Client: A tyrosine on one of the target's helices sits amid the site, with acidic residues close by. The target is RsmD, a 16S rRNA methyltransferase from Actinomycetota: MRIIAGSARGRPVAVPGSGVRPTADRVRESLFSILETYVEDWEQERVLDVYAGSGALGLEARSRGAGSAVFVESDRRTAAVLESNCASLDLQGEVLRMPAGRLGRPSAPATLVFLDPPYALADSEVSEVLARLVHQGWLERGSLVVLERGSGDWHWPDGFSELSDRRYGATRVRIATFRPEGGSMATGDREGT

My starting nanobody, numbered sequentially, is: DVQLQASGGGSVQAGGSLRLSCVASQNIDDFYYMGWYRQVPGSQRERVALIRDRRIRYAGSVEGRFTISRDNAKNSIYLQMNNLKPEDSAVYYCRATGSSSYWGQGTQVTVSS

Co-folded model of the target and the binder:
Amino acid sequence: MRIIAGSARGRPVAVPGSGVRPTADRVRESLFSILETYVEDWEQERVLDVYAGSGALGLEARSRGAGSAVFVESDRRTAAVLESNCASLDLQGEVLRMPAGRLGRPSAPATLVFLDPPYALADSEVSEVLARLVHQGWLERGSLVVLERGSGDWHWPDGFSELSDRRYGATRVRIATFRPEGGSMATGDREGT
Amino acid sequence: DVQLQASGGGSVQAGGSLRLSCVASQNIDDFYYMGWYRQVPGSQRERVALIRDRRIRYAGSVEGRFTISRDNAKNSIYLQMNNLKPEDSAVYYCRATGSSSYWGQGTQVTVSS
Repeated sequence: MRIIAGSARGRPVAVPGSGVRPTADRVRESLFSILETYVEDWEQERVLDVYAGSGALGLEARSRGAGSAVFVESDRRTAAVLESNCASLDLQGEVLRMPAGRLGRPSAPATLVFLDPPYALADSEVSEVLARLVHQGWLERGSLVVLERGSGDWHWPDGFSELSDRRYGATRVRIATFRPEGGSMATGDREGT
Repeated sequence: DVQLQASGGGSVQAGGSLRLSCVASQNIDDFYYMGWYRQVPGSQRERVALIRDRRIRYAGSVEGRFTISRDNAKNSIYLQMNNLKPEDSAVYYCRATGSSSYWGQGTQVTVSS
């Protein structure tokens, strides 16, 4: 696995030996090509990589110039590999060794969130993590959330609007933006069409 | 079936100003971002200015001279172009991006020396 673009382009990303499913280089390339249509200036992005694994997604964003990255990885050995990748690539990031469901409050909201949960994790559990991110203040209006799943029955909670839905064999990648009601007038009579 | 109508182009001497308008057929809050692009014949469209909520970005070649703005009540974005140069001559397109991308028809800007 290698960084595709940016300051660390072509440099290897170490993958933990077991229990971690790496996103294929082709899938990451396509995902970041799509993200380029939404991300105008990478330096303005604050990344959260929730099921970080090797950190491939968050490190790719950092290589492309993202201003910061926070990685959440509960497995101690996997987190050690992730920390080694940050050091070897010279890409600074904060590694939080904890389960996604225990994530606390940030110092500032993330603008780009990667959710790459284990395929065995139920959609309801993924929804609970997403709800926790909202409750803890990890998202602001306009934040992008990238969800990677293996099956096709995911539904975004209220407050999210899907922007992209792409399938890569057994992998499906969806992108949504967080647009909760309340930023502009949302109540009152509305003429339908 | 989103429609974007761009207008306000024309001919102006170098140093002059023009204001472009783009009216969307729906609420512009429904888009992730909107922006202005320009194209010289034989080249690819280049990004000129983008607006998303409170974030505004400009191409380096126009920063300080062009200002993008948004009026949600009129479902419109604008591009105020000041101190125009001959190299600003192009067809200007507005774009709206959400689950799909939509483009306006374009409006010609011609800057003579």

Consultant: That tyrosine is target Tyr38. Every structure and outcome here is a model's plausible estimate, and none is measured.

Client: What about Tyr32→Phe + Leu50→Val + Thr97→Ile? Binder Tyr32, in CDR1, lies against target Tyr38, Gly142, Leu144, Leu163 and Thr177, and hydrogen-bonds to the Gly142 backbone. Framework-adjacent Leu50 meets target Glu40, and CDR3's Thr97 meets Tyr38.

Consultant: Predicted affinity is far lower, with no reliable pose. Losing the tyrosine hydroxyl may matter, but three mutations share the blame.

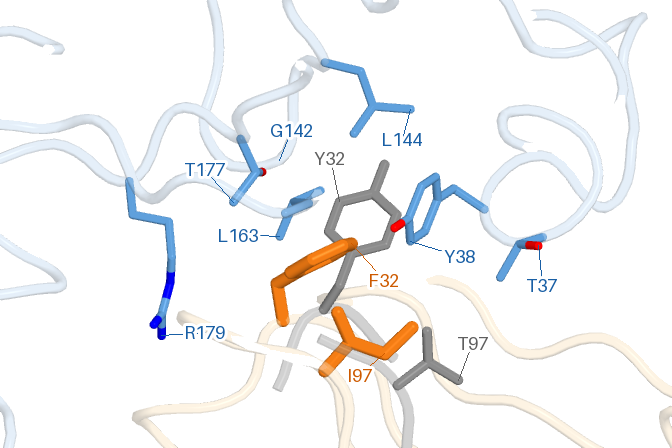
Tyr32→Phe and Thr97→Ile near target Tyr38 and Gly142, with old side chains gray, new ones orange and target residues blue. These views use one predicted model apiece and draw its polar contacts as dashes; the description keeps to bonds found in a majority of the models.

Client: And Tyr32→Val + Arg55→Lys? Besides the Tyr32 pocket, this involves CDR2's Arg55, which pairs with target Glu140 near the like-charged target Arg46.

Consultant: It is predicted to bind much worse, and the model cannot place it. Valine is probably too short to span the pocket.

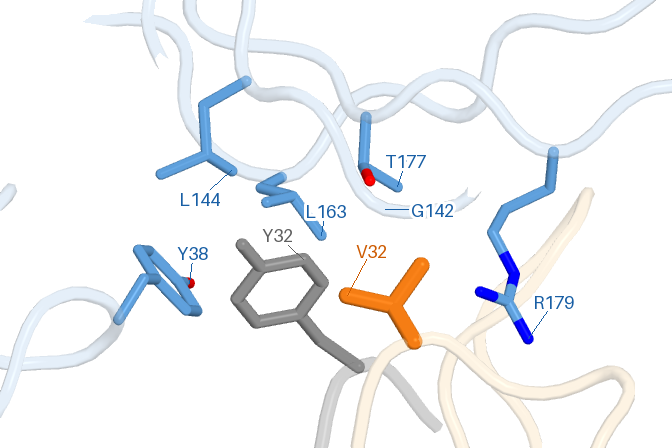
Tyr32→Val beside target Tyr38, Leu144 and Leu163.

Client: Tyr32→Leu + Arg57→Asn? That changes the pocket residue and a CDR2 arginine salt-bridged to target Asp41.

Consultant: This design comes out behind in the prediction, without a dependable pose. Leucine is hydrophobic but cannot reproduce tyrosine's ring or hydroxyl.

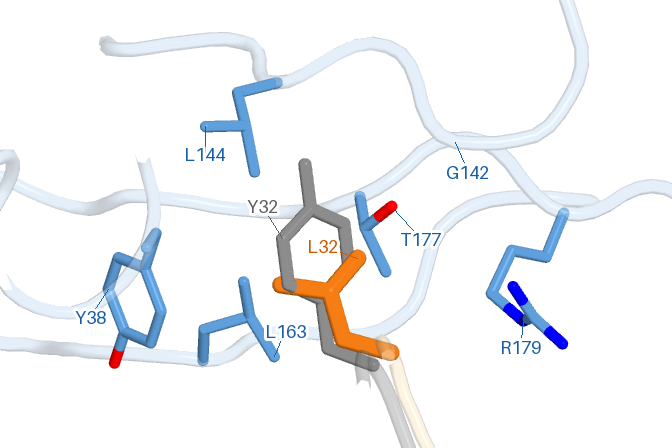
Tyr32→Leu beside target Tyr38, Gly142 and Leu144.

Client: Suppose it's Tyr32→Leu + Arg52→Val + Arg57→Ser. Those two positions are joined by CDR2's Arg52, which just grazes target Glu45 and Gly142.

Consultant: It is less likely to bind, by the model, and its placement is uncertain. The shared leucine is a suspect, though both designs also lose Arg57.

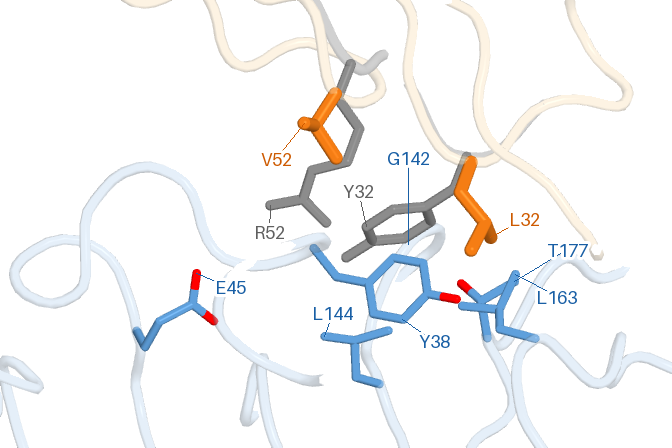
Tyr32→Leu and Arg52→Val, laid onto the parent's pose, near target Tyr38 and Glu45.

Client: How about Arg57→Leu + Thr97→Val + Ser99→Thr? Arg57 pairs with target Asp41, Thr97 rests on Tyr38, and CDR3's Ser99 brushes Leu163.

Consultant: This is predicted to bind far more tightly, and becomes the parent. Val97 stays on Tyr38, Thr99 packs against Leu163, and Leu57 hardly reaches Asp41. Better nonpolar packing may explain it, though no mutation is isolated. The Asp41 salt bridge appears dispensable.

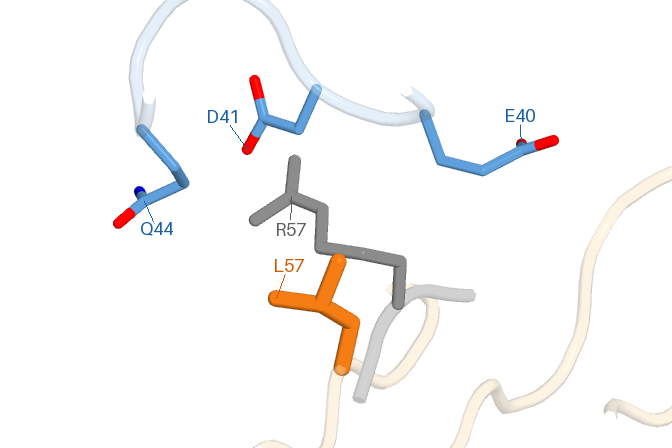
Arg57→Leu near target Glu40, Asp41 and Gln44.

Client: From there, Tyr32→Met + Arg52→Asn + Val97→Leu? Tyr32 fills its pocket, Arg52 skims target Tyr38 and Gly142, and Val97 lies on Tyr38.

Consultant: Predicted affinity drops steeply, and no convincing pose emerges. Flexible methionine may be a poor substitute for a rigid ring.

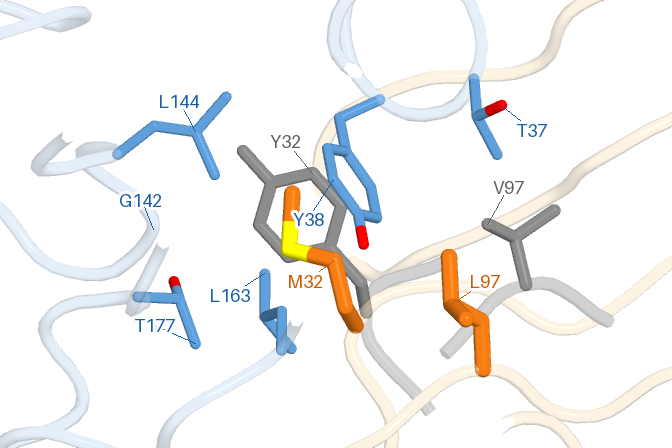
Tyr32→Met and Val97→Leu around target Tyr38 and Leu163.

Client: Asp29→Ser + Arg52→Lys? CDR1's Asp29 makes a backbone hydrogen bond to target Arg179, and Arg52 has those same faint contacts.

Consultant: It is predicted to bind more weakly. The pose shifts, Ser29 keeps the bond, and Lys52 only grazes Gly142. Losing negative charge near Arg179 could hurt, but the contacts don't settle it.

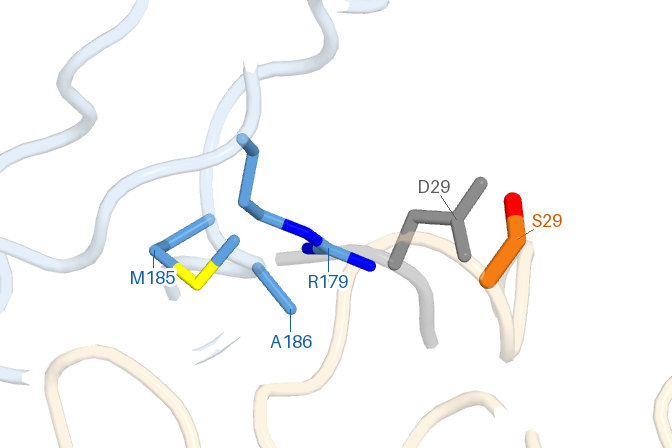
Asp29→Ser near target Arg179.

Client: What does Tyr33→Ile + Arg54→Ile do? CDR1's Tyr33 touches target Tyr38 and Glu40, hydrogen-bonding to Glu40 and the Thr37 backbone. CDR2's Arg54 has no lasting contact.

Consultant: It comes out ahead in the prediction and is the new parent. In a shifted pose, Ile33 keeps only Tyr38, Ile54 lies against target Arg141, and binder Asp53 gains contact with Gly142. Removing a positive charge near Arg141 may help CDR2 settle.

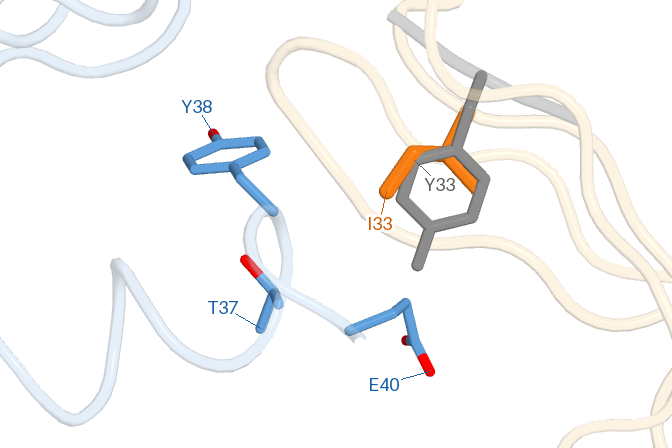
Tyr33→Ile beside target Thr37, Tyr38 and Glu40.

Client: Then Arg52→Lys + Asp53→Glu? Arg52 now pairs with target Glu45. Asp53 touches Arg141 and Gly142, and forms salt bridges with Arg141 and Arg179.

Consultant: Predicted affinity is higher, so both carry forward. Lys52 keeps Glu45 and adds hydrogen bonds to the Tyr38 and Val39 backbones. Glu53 retains both salt bridges, and binder Arg55 gains target Thr111. Lys52 also appears in an earlier losing design, so any benefit probably depends on this pose or its partner mutation.

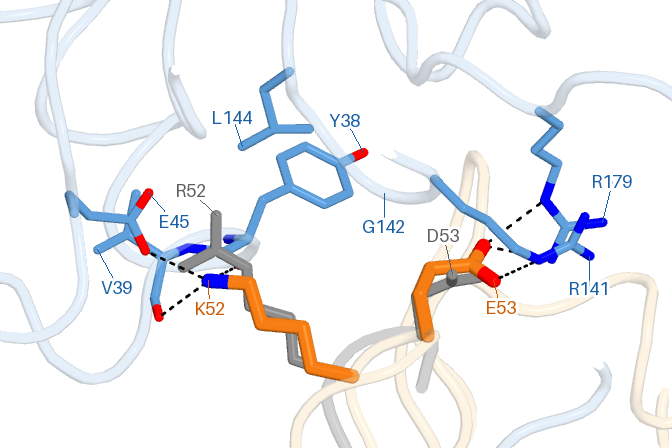
Asp53→Glu and Arg52→Lys among target Tyr38, Val39, Glu45, Arg141 and Arg179.

Client: Tyr32→Asp + Arg55→Lys? Tyr32 still occupies its pocket. Arg55 now bonds to the target's Gln44 backbone, pairs with Glu45 and touches Thr111.

Consultant: The design is much less likely to bind, by the model, which finds no trustworthy pose. Burying a carboxylate among leucines is probably costly.

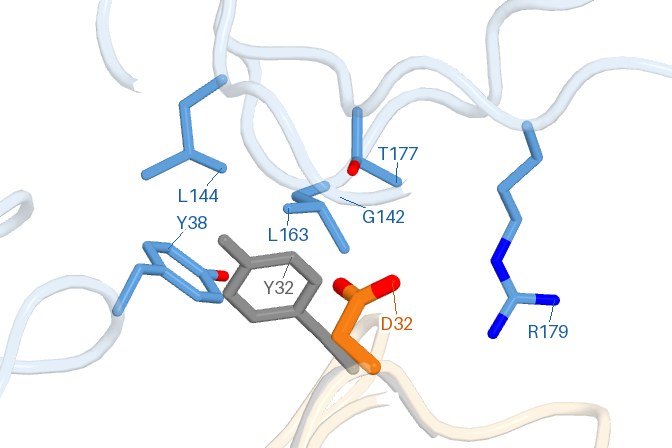
Tyr32→Asp, laid onto the parent's pose, near target Leu144 and Leu163.

Client: Ile33→Pro + Glu53→Leu? Ile33 rests on target Tyr38, and Glu53 bridges Arg141 and Arg179.

Consultant: It falls far behind in the prediction, with no clear pose. Leucine cannot pair with the arginines, and proline may distort CDR1.

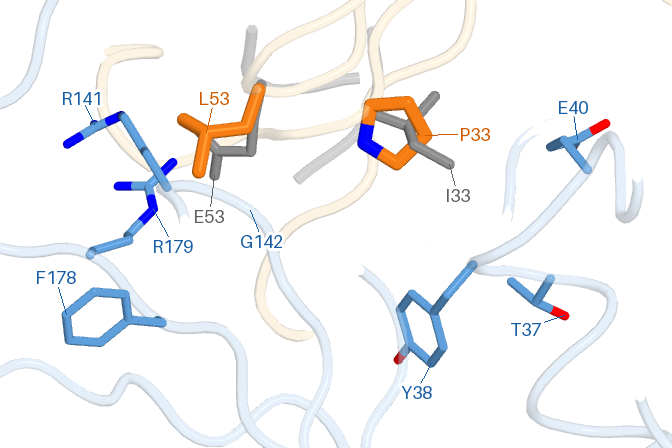
Glu53→Leu and Ile33→Pro, laid onto the parent's pose, near target Tyr38, Arg141 and Arg179.

Client: Consider Tyr32→Leu + Arg55→Asn, at the pocket and at the contact with target Gln44, Glu45 and Thr111.

Consultant: Predicted binding is far weaker. Leu32 reaches only Tyr38, and Asn55 holds nothing steadily. Binder Thr99 gains a backbone bond to Tyr38, but Lys52 loses Val39 and Glu45, and Ile54 loses Arg141. Both loops seem to loosen.

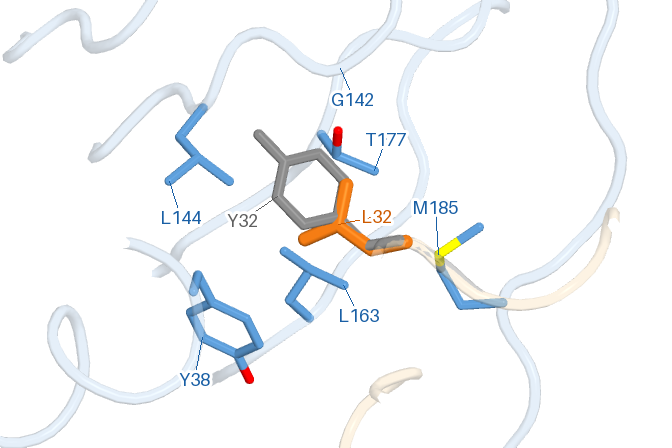
Tyr32→Leu, with the parent laid onto the new pose, near target Tyr38, Gly142 and Leu163.

Client: Lys52→Ile + Ile54→Gln? Lys52 holds target Glu45 and the Tyr38 and Val39 backbones, while Ile54 lies on Glu140 and Arg141.

Consultant: This one is predicted to bind much worse and has no settled pose. Isoleucine can make none of lysine's polar side-chain bonds, a plausible cause, though Gln54 may contribute.

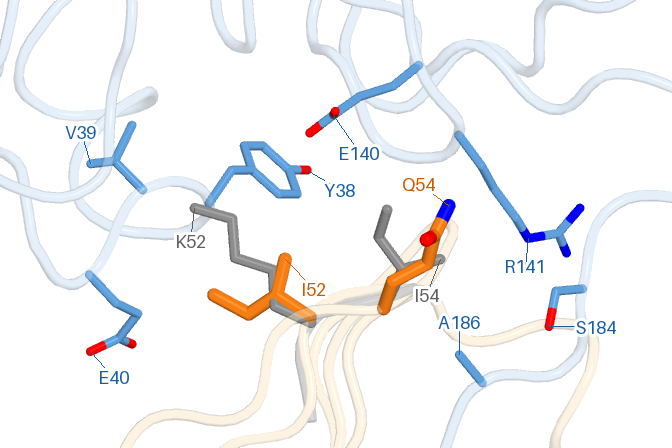
Lys52→Ile and Ile54→Gln, laid onto the parent's pose, near target Tyr38, Val39, Glu140 and Arg141.

Client: And Arg55→Gly + Gly98→Glu? Arg55 reaches target Gln44, Glu45 and Thr111, and CDR3's Gly98 makes a backbone bond to Tyr38.

Consultant: Predicted affinity is much lower. Glu98 keeps that bond, but the pose moves and Gly55 merely brushes target Ala186. Binder Glu53 gains packing on Arg179, while Lys52 loses Val39 and Ile54 loses Arg141. Arg55 may help brace CDR2.

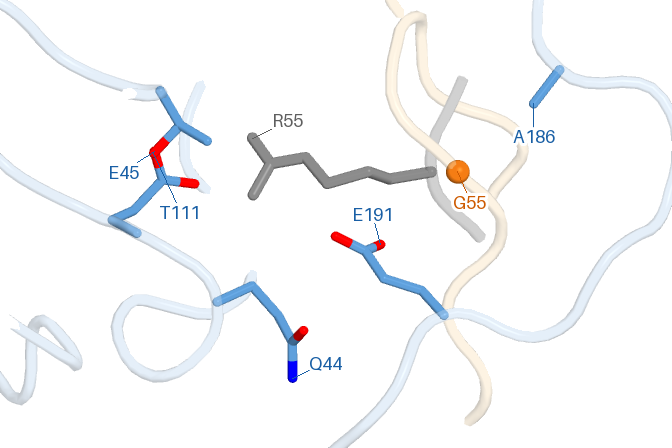
Arg55→Gly with target Gln44, Glu45, Thr111 and Ala186.

Client: Glu53→Tyr + Ile56→Asp + Gly98→Leu? Glu53 pairs with the two target arginines, CDR2's Ile56 has no regular partner, and Gly98 bonds to Tyr38.

Consultant: The prediction puts it far behind. Tyr53 touches Arg141, Gly142 and Arg179 without salt bridges, Asp56 finds no partner, and Leu98 keeps the backbone bond. Lys52 loses Val39, Ile54 loses Arg141, and Arg55 loses its Glu45 pairing. Packing seemingly cannot replace charge at 53.

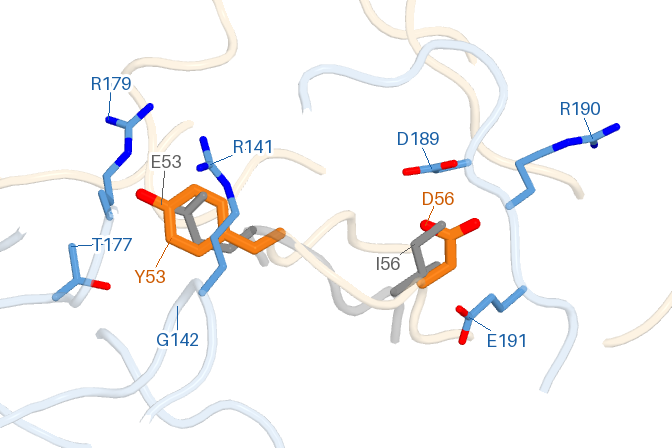
Glu53→Tyr and Ile56→Asp, with target Arg141, Gly142 and Arg179.

Client: Glu53→Ile + Arg95→His? Alongside Glu53's salt bridges, CDR3's Arg95 has one with target Glu40.

Consultant: It is far less likely to bind, by the model. The pose shifts, Ile53 only packs against Arg141 and Gly142, and His95 has no stable contact, though binder Val97 gains target Thr37. The lost charge pairs probably outweigh that gain.

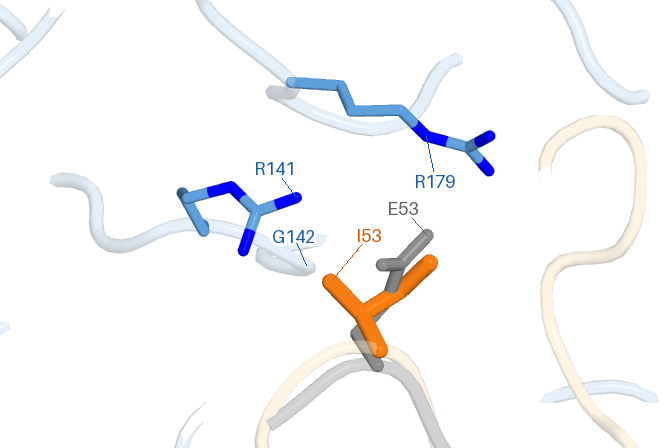
Glu53→Ile near target Arg141, Gly142 and Arg179.

Client: Tyr32→Gly + Ile54→Tyr? Tyr32 sits in the pocket, and Ile54 on target Glu140 and Arg141.

Consultant: It is predicted to bind far more weakly, with no credible pose. Glycine would leave the pocket empty, which makes Tyr54 hard to judge.

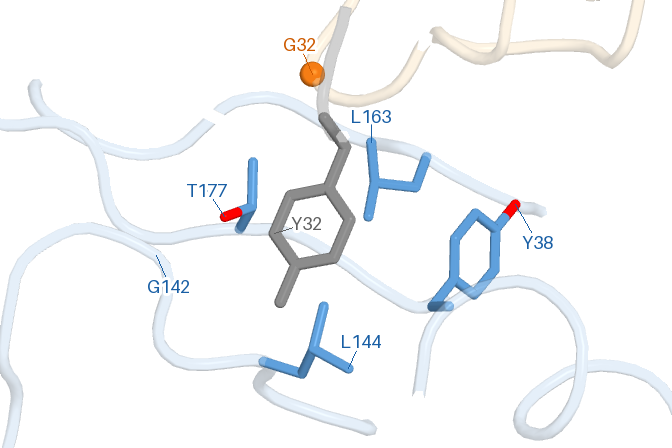
Tyr32→Gly beside target Tyr38, Gly142, Leu144 and Leu163.

Client: Which design is best overall?

Consultant: The one carrying Tyr33→Ile + Arg52→Lys + Asp53→Glu + Arg54→Ile + Arg57→Leu + Thr97→Val + Ser99→Thr. It is predicted to bind far better than the start, with a confidently modelled interface: DVQLQASGGGSVQAGGSLRLSCVASQNIDDFYIMGWYRQVPGSQRERVALIKEIRILYAGSVEGRFTISRDNAKNSIYLQMNNLKPEDSAVYYCRAVGTSSYWGQGTQVTVSS

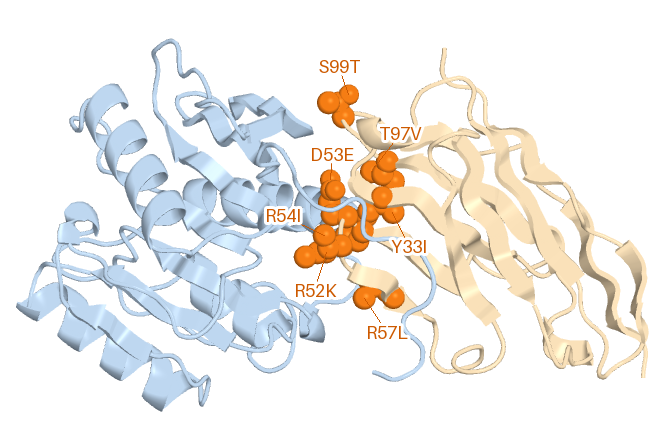
The whole final complex, with the target pale blue, the binder pale orange and side chains that differ from the start as orange spheres.

Client: So what does this target want?

Consultant: The predictions favor tyrosine at binder position 32, filling the pocket between target Tyr38, Gly142, Leu144, Leu163 and Thr177 and bonding to the Gly142 backbone. Every design replacing it fares worse in the model, although none changes it alone. Nearby, they favor compact branched side chains: Ile33 and Val97 on Tyr38, and Thr99 on Leu163.

Around that core, they favor matched charges. Binder Lys52 and Arg55 face target Glu45, Arg47 and Arg95 face Glu40, and an acid at 53 meets Arg141 and Arg179. Nonpolar Ile54 and Leu57 suit the edges, against target Arg141 and Gln44. Since the mutations come in groups, individual roles remain inferences, but the predictions argue against shrinking or charging position 32, removing the acid at 53, or neutralizing 52, 55 or 95.